# Fitting a minibinder to a cyclic nucleotide-binding protein

The target, a cyclic nucleotide-binding domain-containing protein from Gammaproteobacteria: MDEQRIDLLMQVPVFGAIRKDIIARLVEKAPLIQVQQGDYLFHEGDKGTSMYIIESGRMSVIKHWDGDKYLLKQLSQGDCIGEMALFDFFPRSASIISTEKTELIEITAEDLLNIYHRDLEQFTLLQMNLGREVTRRLRNADERLFEKRMQTSIDGDEVSFHPYIEIKEIQH

The starting binder: MSERAKRIVTAFIIIAGGMAEDLKTYLKGDEEKIQKVKDHLDDAIEYVRENDNNEILIEKLKEARKIFED

Co-folded model of the target and the binder:
């Protein structure tokens, strides 16, 4: 059980070149997070303190624009969620909803800081990996791209995102 | 507790990721968030001093701190 979670995390880009024993320590105290189909992990604008890795299941990334919900992408096993919220000043940039029962591994800032005392070199490498991911997001500005696409739709005929239909309504 | 850890981890991500200049550019004109970054870097310096007084880490944190003073 923990071995499968460890093996999954070893394949996640944020944990690139991170030793198995360090990953095992993160998994050791990680709470089991379950999100039922149709439920949200968190909402756009929420203040977050954790990042998550999908262990099983499927989720959708949703943004709101002018009263409507838009699907940005779908996530599945091994995908990383919410690393921007490790920063104190970045609220959740999108809502995350389960499209089937989903299990996640939660990693908090405290979990990451505990690595400092165990192995400073591994801590530093992990922070480098996280910084690389956050920098990429800052430069790509997923929010700016979404708003630009929406402004293009308003001013023209281009539609770059699919409207979201709530899964609970579809199944009933 | 998780809030202190978040502030310290934020500072370490900034220096290890080499992202101080990119973050300054992103935050340009947002004095409240710029002040938060400065405070987080100061908290991380204190944390390092309390734990192992690693001079290399302290210097890296101070270098990043200076970037946000300009």
């Amino acid at each position: 059980m923990d071995e499968q979670r460890i093996d999954l995390l070893m394949q996640v880009p944020v944990f690139g070149a991170i030793r198995k024993d360090i990953i095992a320590r993160l998994v050791e105290k990680a709470p089991l997070i379950q999100v039922q189909q149709g439920d949200y992990l968190f909402h756009e604008g929420d203040k977050g303190t954790s990042m998550y890795i999908i262990e099983s299941g499927r989720m959708s990334v949703i943004k709101h624009w002018d009263g409507d919900k838009y699907l940005l992408k779908q996530l599945s096993q091994g995908d990383c969620i919410g690393e921007m919220a490790l920063f104190d000043f970045f609220p959740r940039s999108a809502s995350i909803i389960s499209t089937e029962k989903t299990e996640l591994i939660e990693i908090t800032a405290e979990d990451l800081l505990n690595i400092y005392h165990r192995d400073l070199e591994q801590f530093t490498l992990l922070q480098m990996n996280l910084g690389r991911e956050v920098t990429r997001r800052l430069r790509n500005a997923d929010e700016r791209l979404f708003e630009k696409r929406m402004q293009t739709s308003i001013d023209g005929d281009e539609v770059s995102f699919h409207p979201y239909i709530e899964i609970k309504e579809i199944q009933h | 507790m998780s809030e202190r850890a978040k502030r310290i981890v934020t500072a370490f991500i900034i220096i290890a990721g080499g992202m101080a200049e990119d973050l300054k550019t992103y935050l340009k004109g947002d004095e409240e968030k710029i002040q938060k970054v400065k405070d987080h870097l100061d908290d991380a310096i204190e944390y390092v001093r309390e734990n192992d007084n690693n001079e290399i880490l302290i210097e890296k944190l101070k270098e990043a701190r200076k970037i946000f003073e300009d």

The target site combines a largely hydrophobic helical surface, from A109 to R139, with a loop carrying F87, D88, F89 and F90. The binder's first helix touches both, and its other three helices add contacts around them. Every structure and outcome here comes from a prediction model, with nothing measured in a laboratory. Each step mutates the baseline, the best design so far.

## Helices 1 and 2

What happens when the binder takes I13L in helix 1 and L23F in helix 2?

The pair is predicted to be tolerated, and the baseline stays. L13 keeps isoleucine's contacts with target F87, Q127 and L130 and adds L86. The larger F23 reaches beyond target F89 to F87, F90 and L138. Both positions remain hydrophobic, but the wider contact brings no net gain.

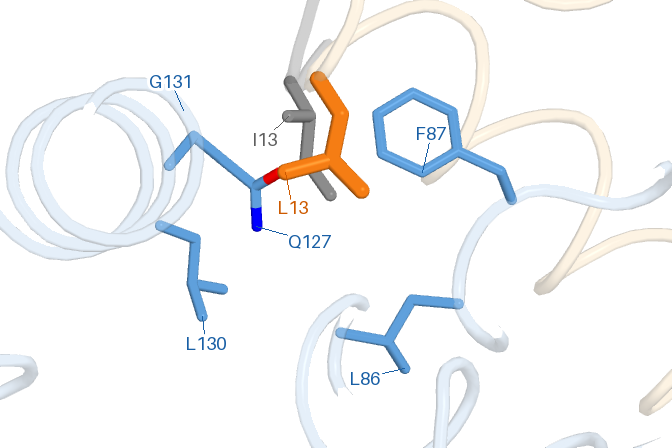
I13L beside target L86, F87, Q127 and L130, with the old side chain gray, the new one orange and target residues blue. Only one of the repeated predictions is pictured each time, with dashes for its possible hydrogen bonds; some don't hold up in repeat predictions, and the text doesn't count them.

How does K6Q, early in helix 1, fare?

Computed binding goes up, and Q6 joins the baseline. Lysine hydrogen-bonds to the target backbone at G48 and A85, whereas glutamine bonds at A85 and L86. A neutral amide, able to donate and accept hydrogen bonds, may suit this stretch better. Binder E3 also no longer sits near the like-charged target D88.

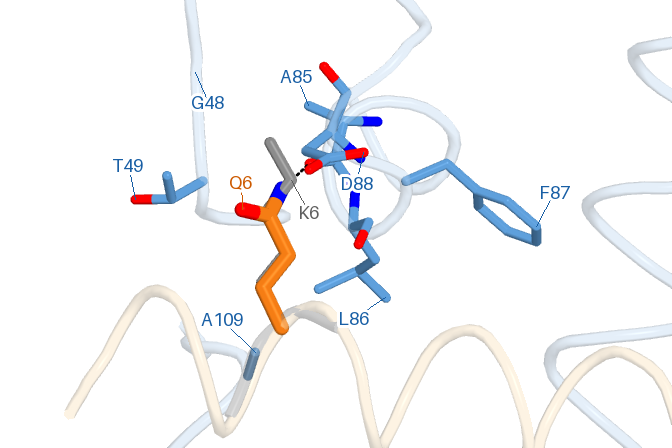
K6Q with target G48, A85, L86 and D88.

What does I8V do in the same helix?

Computed binding is essentially unchanged, so I8 stays. Both side chains rest against target L113, suggesting that isoleucine's extra carbon matters little.

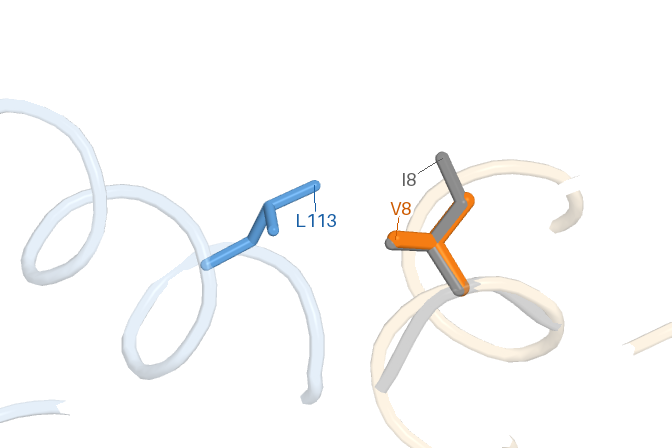
I8V beside target L113.

## Helix 4 and the main binding face

What follows from L57G in helix 4?

The mutation is predicted to be tolerated, though it is not kept. Leucine lies against target Y116 and L120, while glycine makes no lasting contact. That packing appears dispensable here.

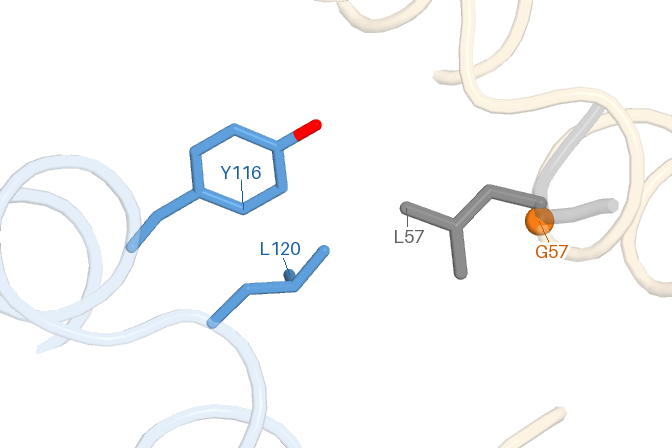
L57G with target Y116 and L120.

How does the calculation treat G17N, in helix 1, together with L23D?

Computed binding goes down sharply, and both are dropped. Where glycine only grazes the target, N17 hydrogen-bonds to the Q127 backbone and presses against M128 and G131. D23 gives up leucine's light touch on target F89, F90 and L138. Crowding at 17 or a charge beside hydrophobic residues at 23 could be responsible.

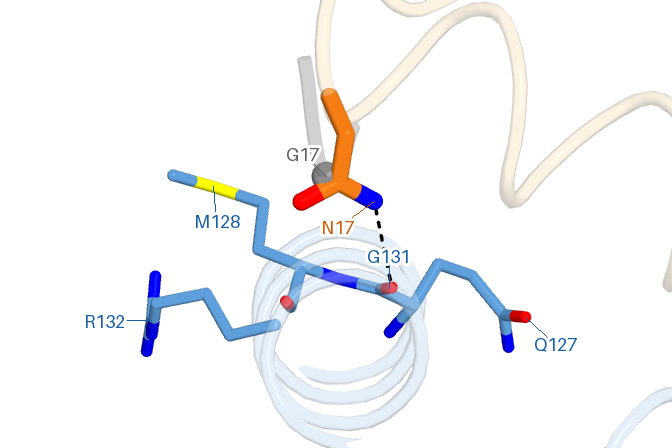
G17N with target Q127, M128 and G131.

What about T10S, midway along helix 1?

This mutation is favored by the calculation and is carried forward. Serine still touches target F87, and binder L23 now meets target F90. Yet hydrogen bonds disappear, including those from binder positions 6 and 10 to the target L86 backbone. The smaller residue may let the helix settle better, but the contacts do not explain the gain.

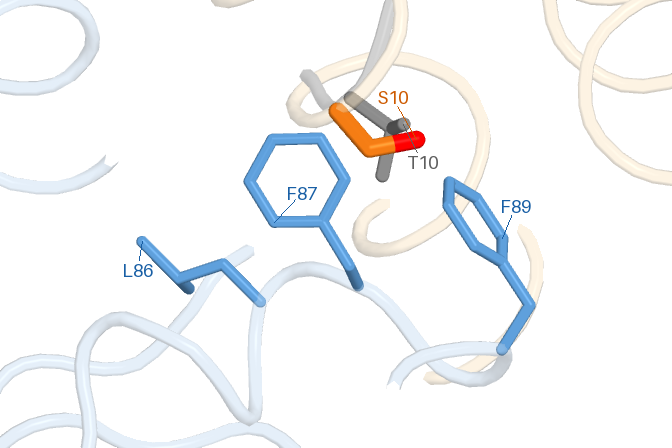
T10S with target L86, F87 and F89.

## The face around target Y116 and Q127

What comes of combining F12W in helix 1 with Y47L in helix 3?

The combination is predicted to be severely damaging and is discarded. W12 keeps phenylalanine's contacts with target Y116 and F123, reaches Q127 and hydrogen-bonds to T124. L47 still touches target Y116 but loses tyrosine's packing on L113 and hydrogen bond to H117. Binder D52 and L57 also lose hold of Y116. This cluster seems disrupted, though neither mutation can be blamed alone.

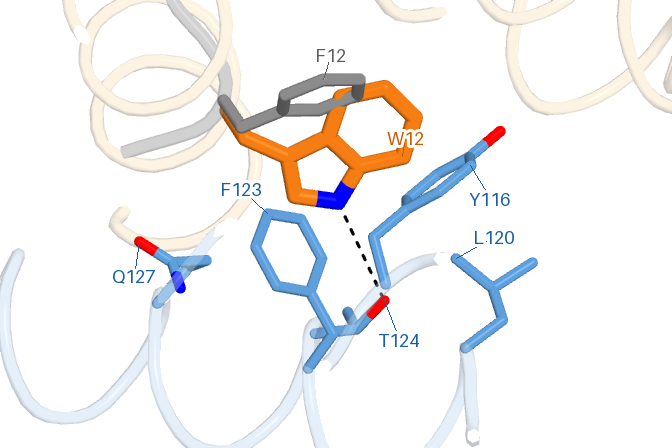
F12W with target Y116, F123, T124 and Q127.

How do I13K and G17E fare together in helix 1?

They are disfavored by the calculation, leaving the baseline as it is. K13 hydrogen-bonds to target Q127 but loses isoleucine's contact with F87, and its charge lies near L86 and L130. E17 finds no steady partner where glycine brushes the target. Charge may be poorly suited to this mostly nonpolar patch.

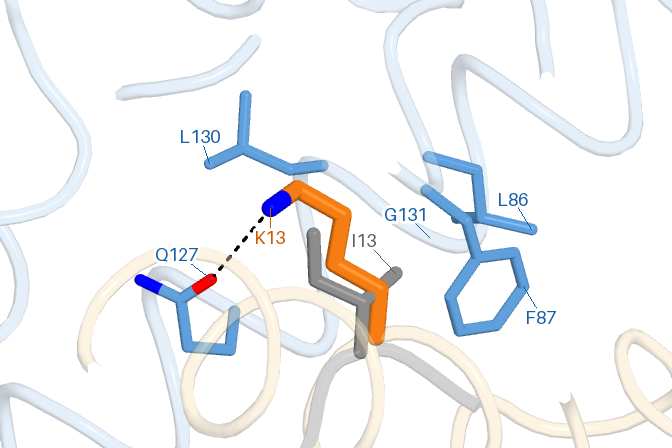
I13K with target L86, F87, Q127 and L130.

What is the effect of M19V in helix 2?

Computed binding holds about level, and methionine stays. Valine trades contacts with target F87 and V134 for one with G131. Binder L23 meanwhile reaches target L138, which may help compensate.

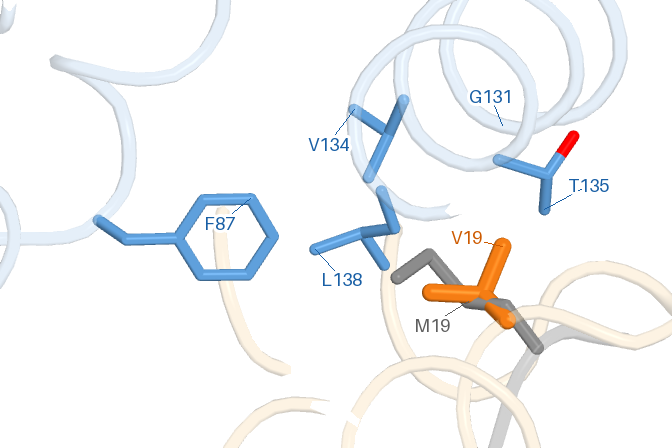
M19V with target F87, G131 and V134.

What happens with A16L in helix 1 plus K66E in helix 4?

The pair is predicted to be advantageous, and both enter the baseline. Alanine touches target Q127 and M128, while the larger leucine covers F123, T124 and Q127. Position 66 has no persistent target contact before or after. Added hydrophobic packing at 16 is a plausible cause, but this step cannot separate it from the charge reversal.

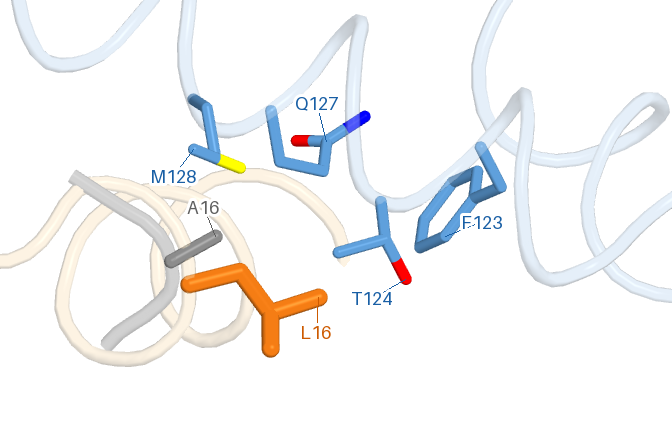
A16L with target F123, T124, Q127 and M128.

## Helix 2 and the flanking contacts

How does M19A compare with this baseline?

Computed binding goes down, so M19 remains. Alanine only skims target V134 and T135, without methionine's reach to F87. New contacts from neighboring binder residues apparently cannot make up for so small a side chain.

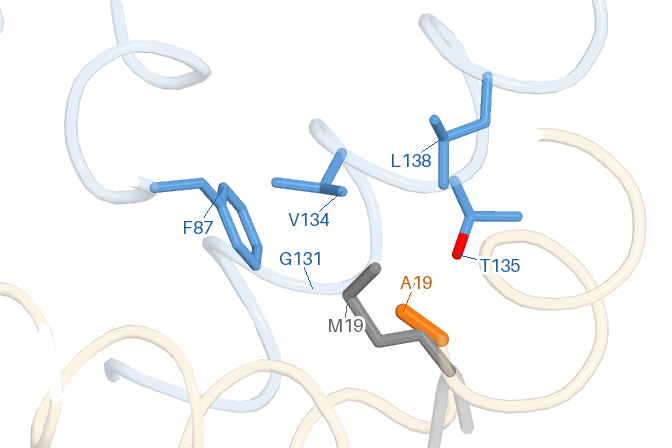
M19A with target F87, V134 and T135.

And M19V, now that L16 and E66 are present?

It is again predicted to be tolerated and is not adopted. Valine loses target F87 but this time touches both G131 and V134. Position 19 seems to need some nonpolar bulk rather than the F87 contact itself.

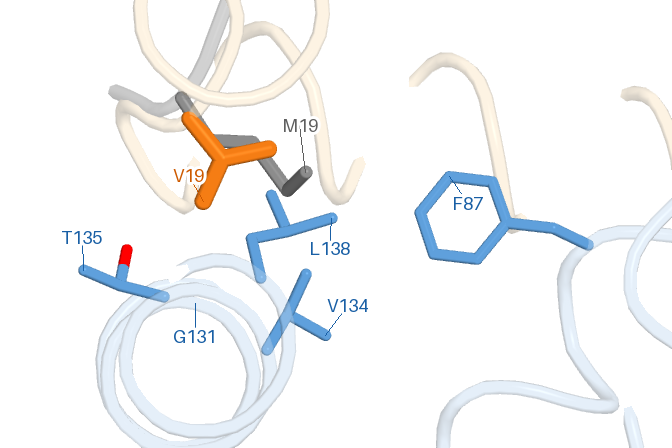
M19V with target F87, G131 and V134.

What does L16H do in helix 1?

The calculation disfavors it, and leucine stays. Histidine touches target Q127 and M128, as alanine does, and gives up F123 and T124. This supports the idea that a nonpolar side chain reaching F123 is useful.

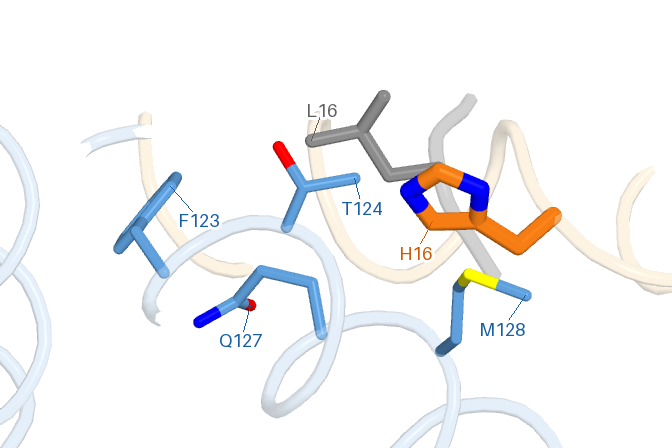
L16H with target F123, T124, Q127 and M128.

What is the outcome of L57I in helix 4?

It is predicted to be damaging and is set aside. Isoleucine keeps target L120 but loses Y116. Since glycine loses both without penalty in an earlier baseline, lost contact is not a sufficient explanation. Isoleucine's branching near the backbone may fit this helix poorly.

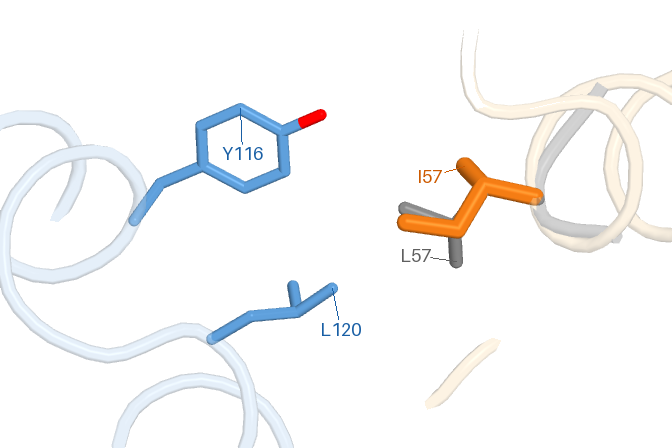
L57I with target Y116 and L120.

How does D22E fare in helix 2?

Computed binding stays about the same, and D22 is retained. Either acid touches target T135 and forms a salt bridge with R139, so glutamate's extra packing against R139 seems to add little.

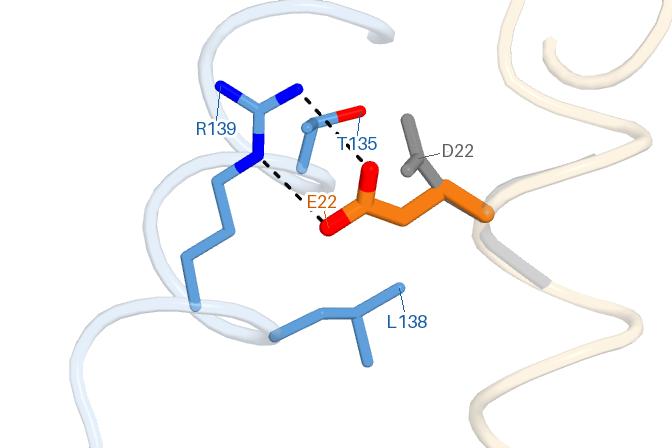
D22E with target T135 and R139.

## The whole interface

The best design carries K6Q, T10S, A16L and K66E. Its computed binding is far above that of the start, and its interface is predicted with confidence.

Its sequence: MSERAQRIVSAFIIILGGMAEDLKTYLKGDEEKIQKVKDHLDDAIEYVRENDNNEILIEKLKEAREIFED

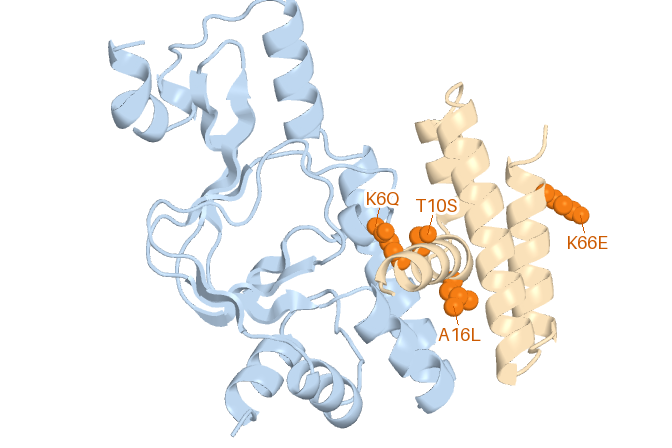
The final complex, with the target pale blue, the binder pale orange and side chains that differ from the start as orange spheres.

The predictions favor a hydrophobic face on binder helix 1: V9 against target L112 and L113, F12 against Y116 and F123, isoleucine or leucine at 13 near F87, and leucine at 16 reaching F123. Beside the target's L86 and F87, they prefer glutamine to lysine at 6 and serine to threonine at 10.

In helix 2, they accept methionine or valine at 19, leucine or phenylalanine at 23, and either acid at 22 opposite target R139. Binder Y47, N51 and D52 cover the target's Y116 and H117.

The calculation disfavors histidine at 16, alanine at 19 and isoleucine at 57. It also disfavors the pairs that put charge at 13 or 23 while enlarging G17, and F12W combined with Y47L. Extra hydrogen bonds do not rescue those pairs, so the predictions favor preserving the nonpolar fit first.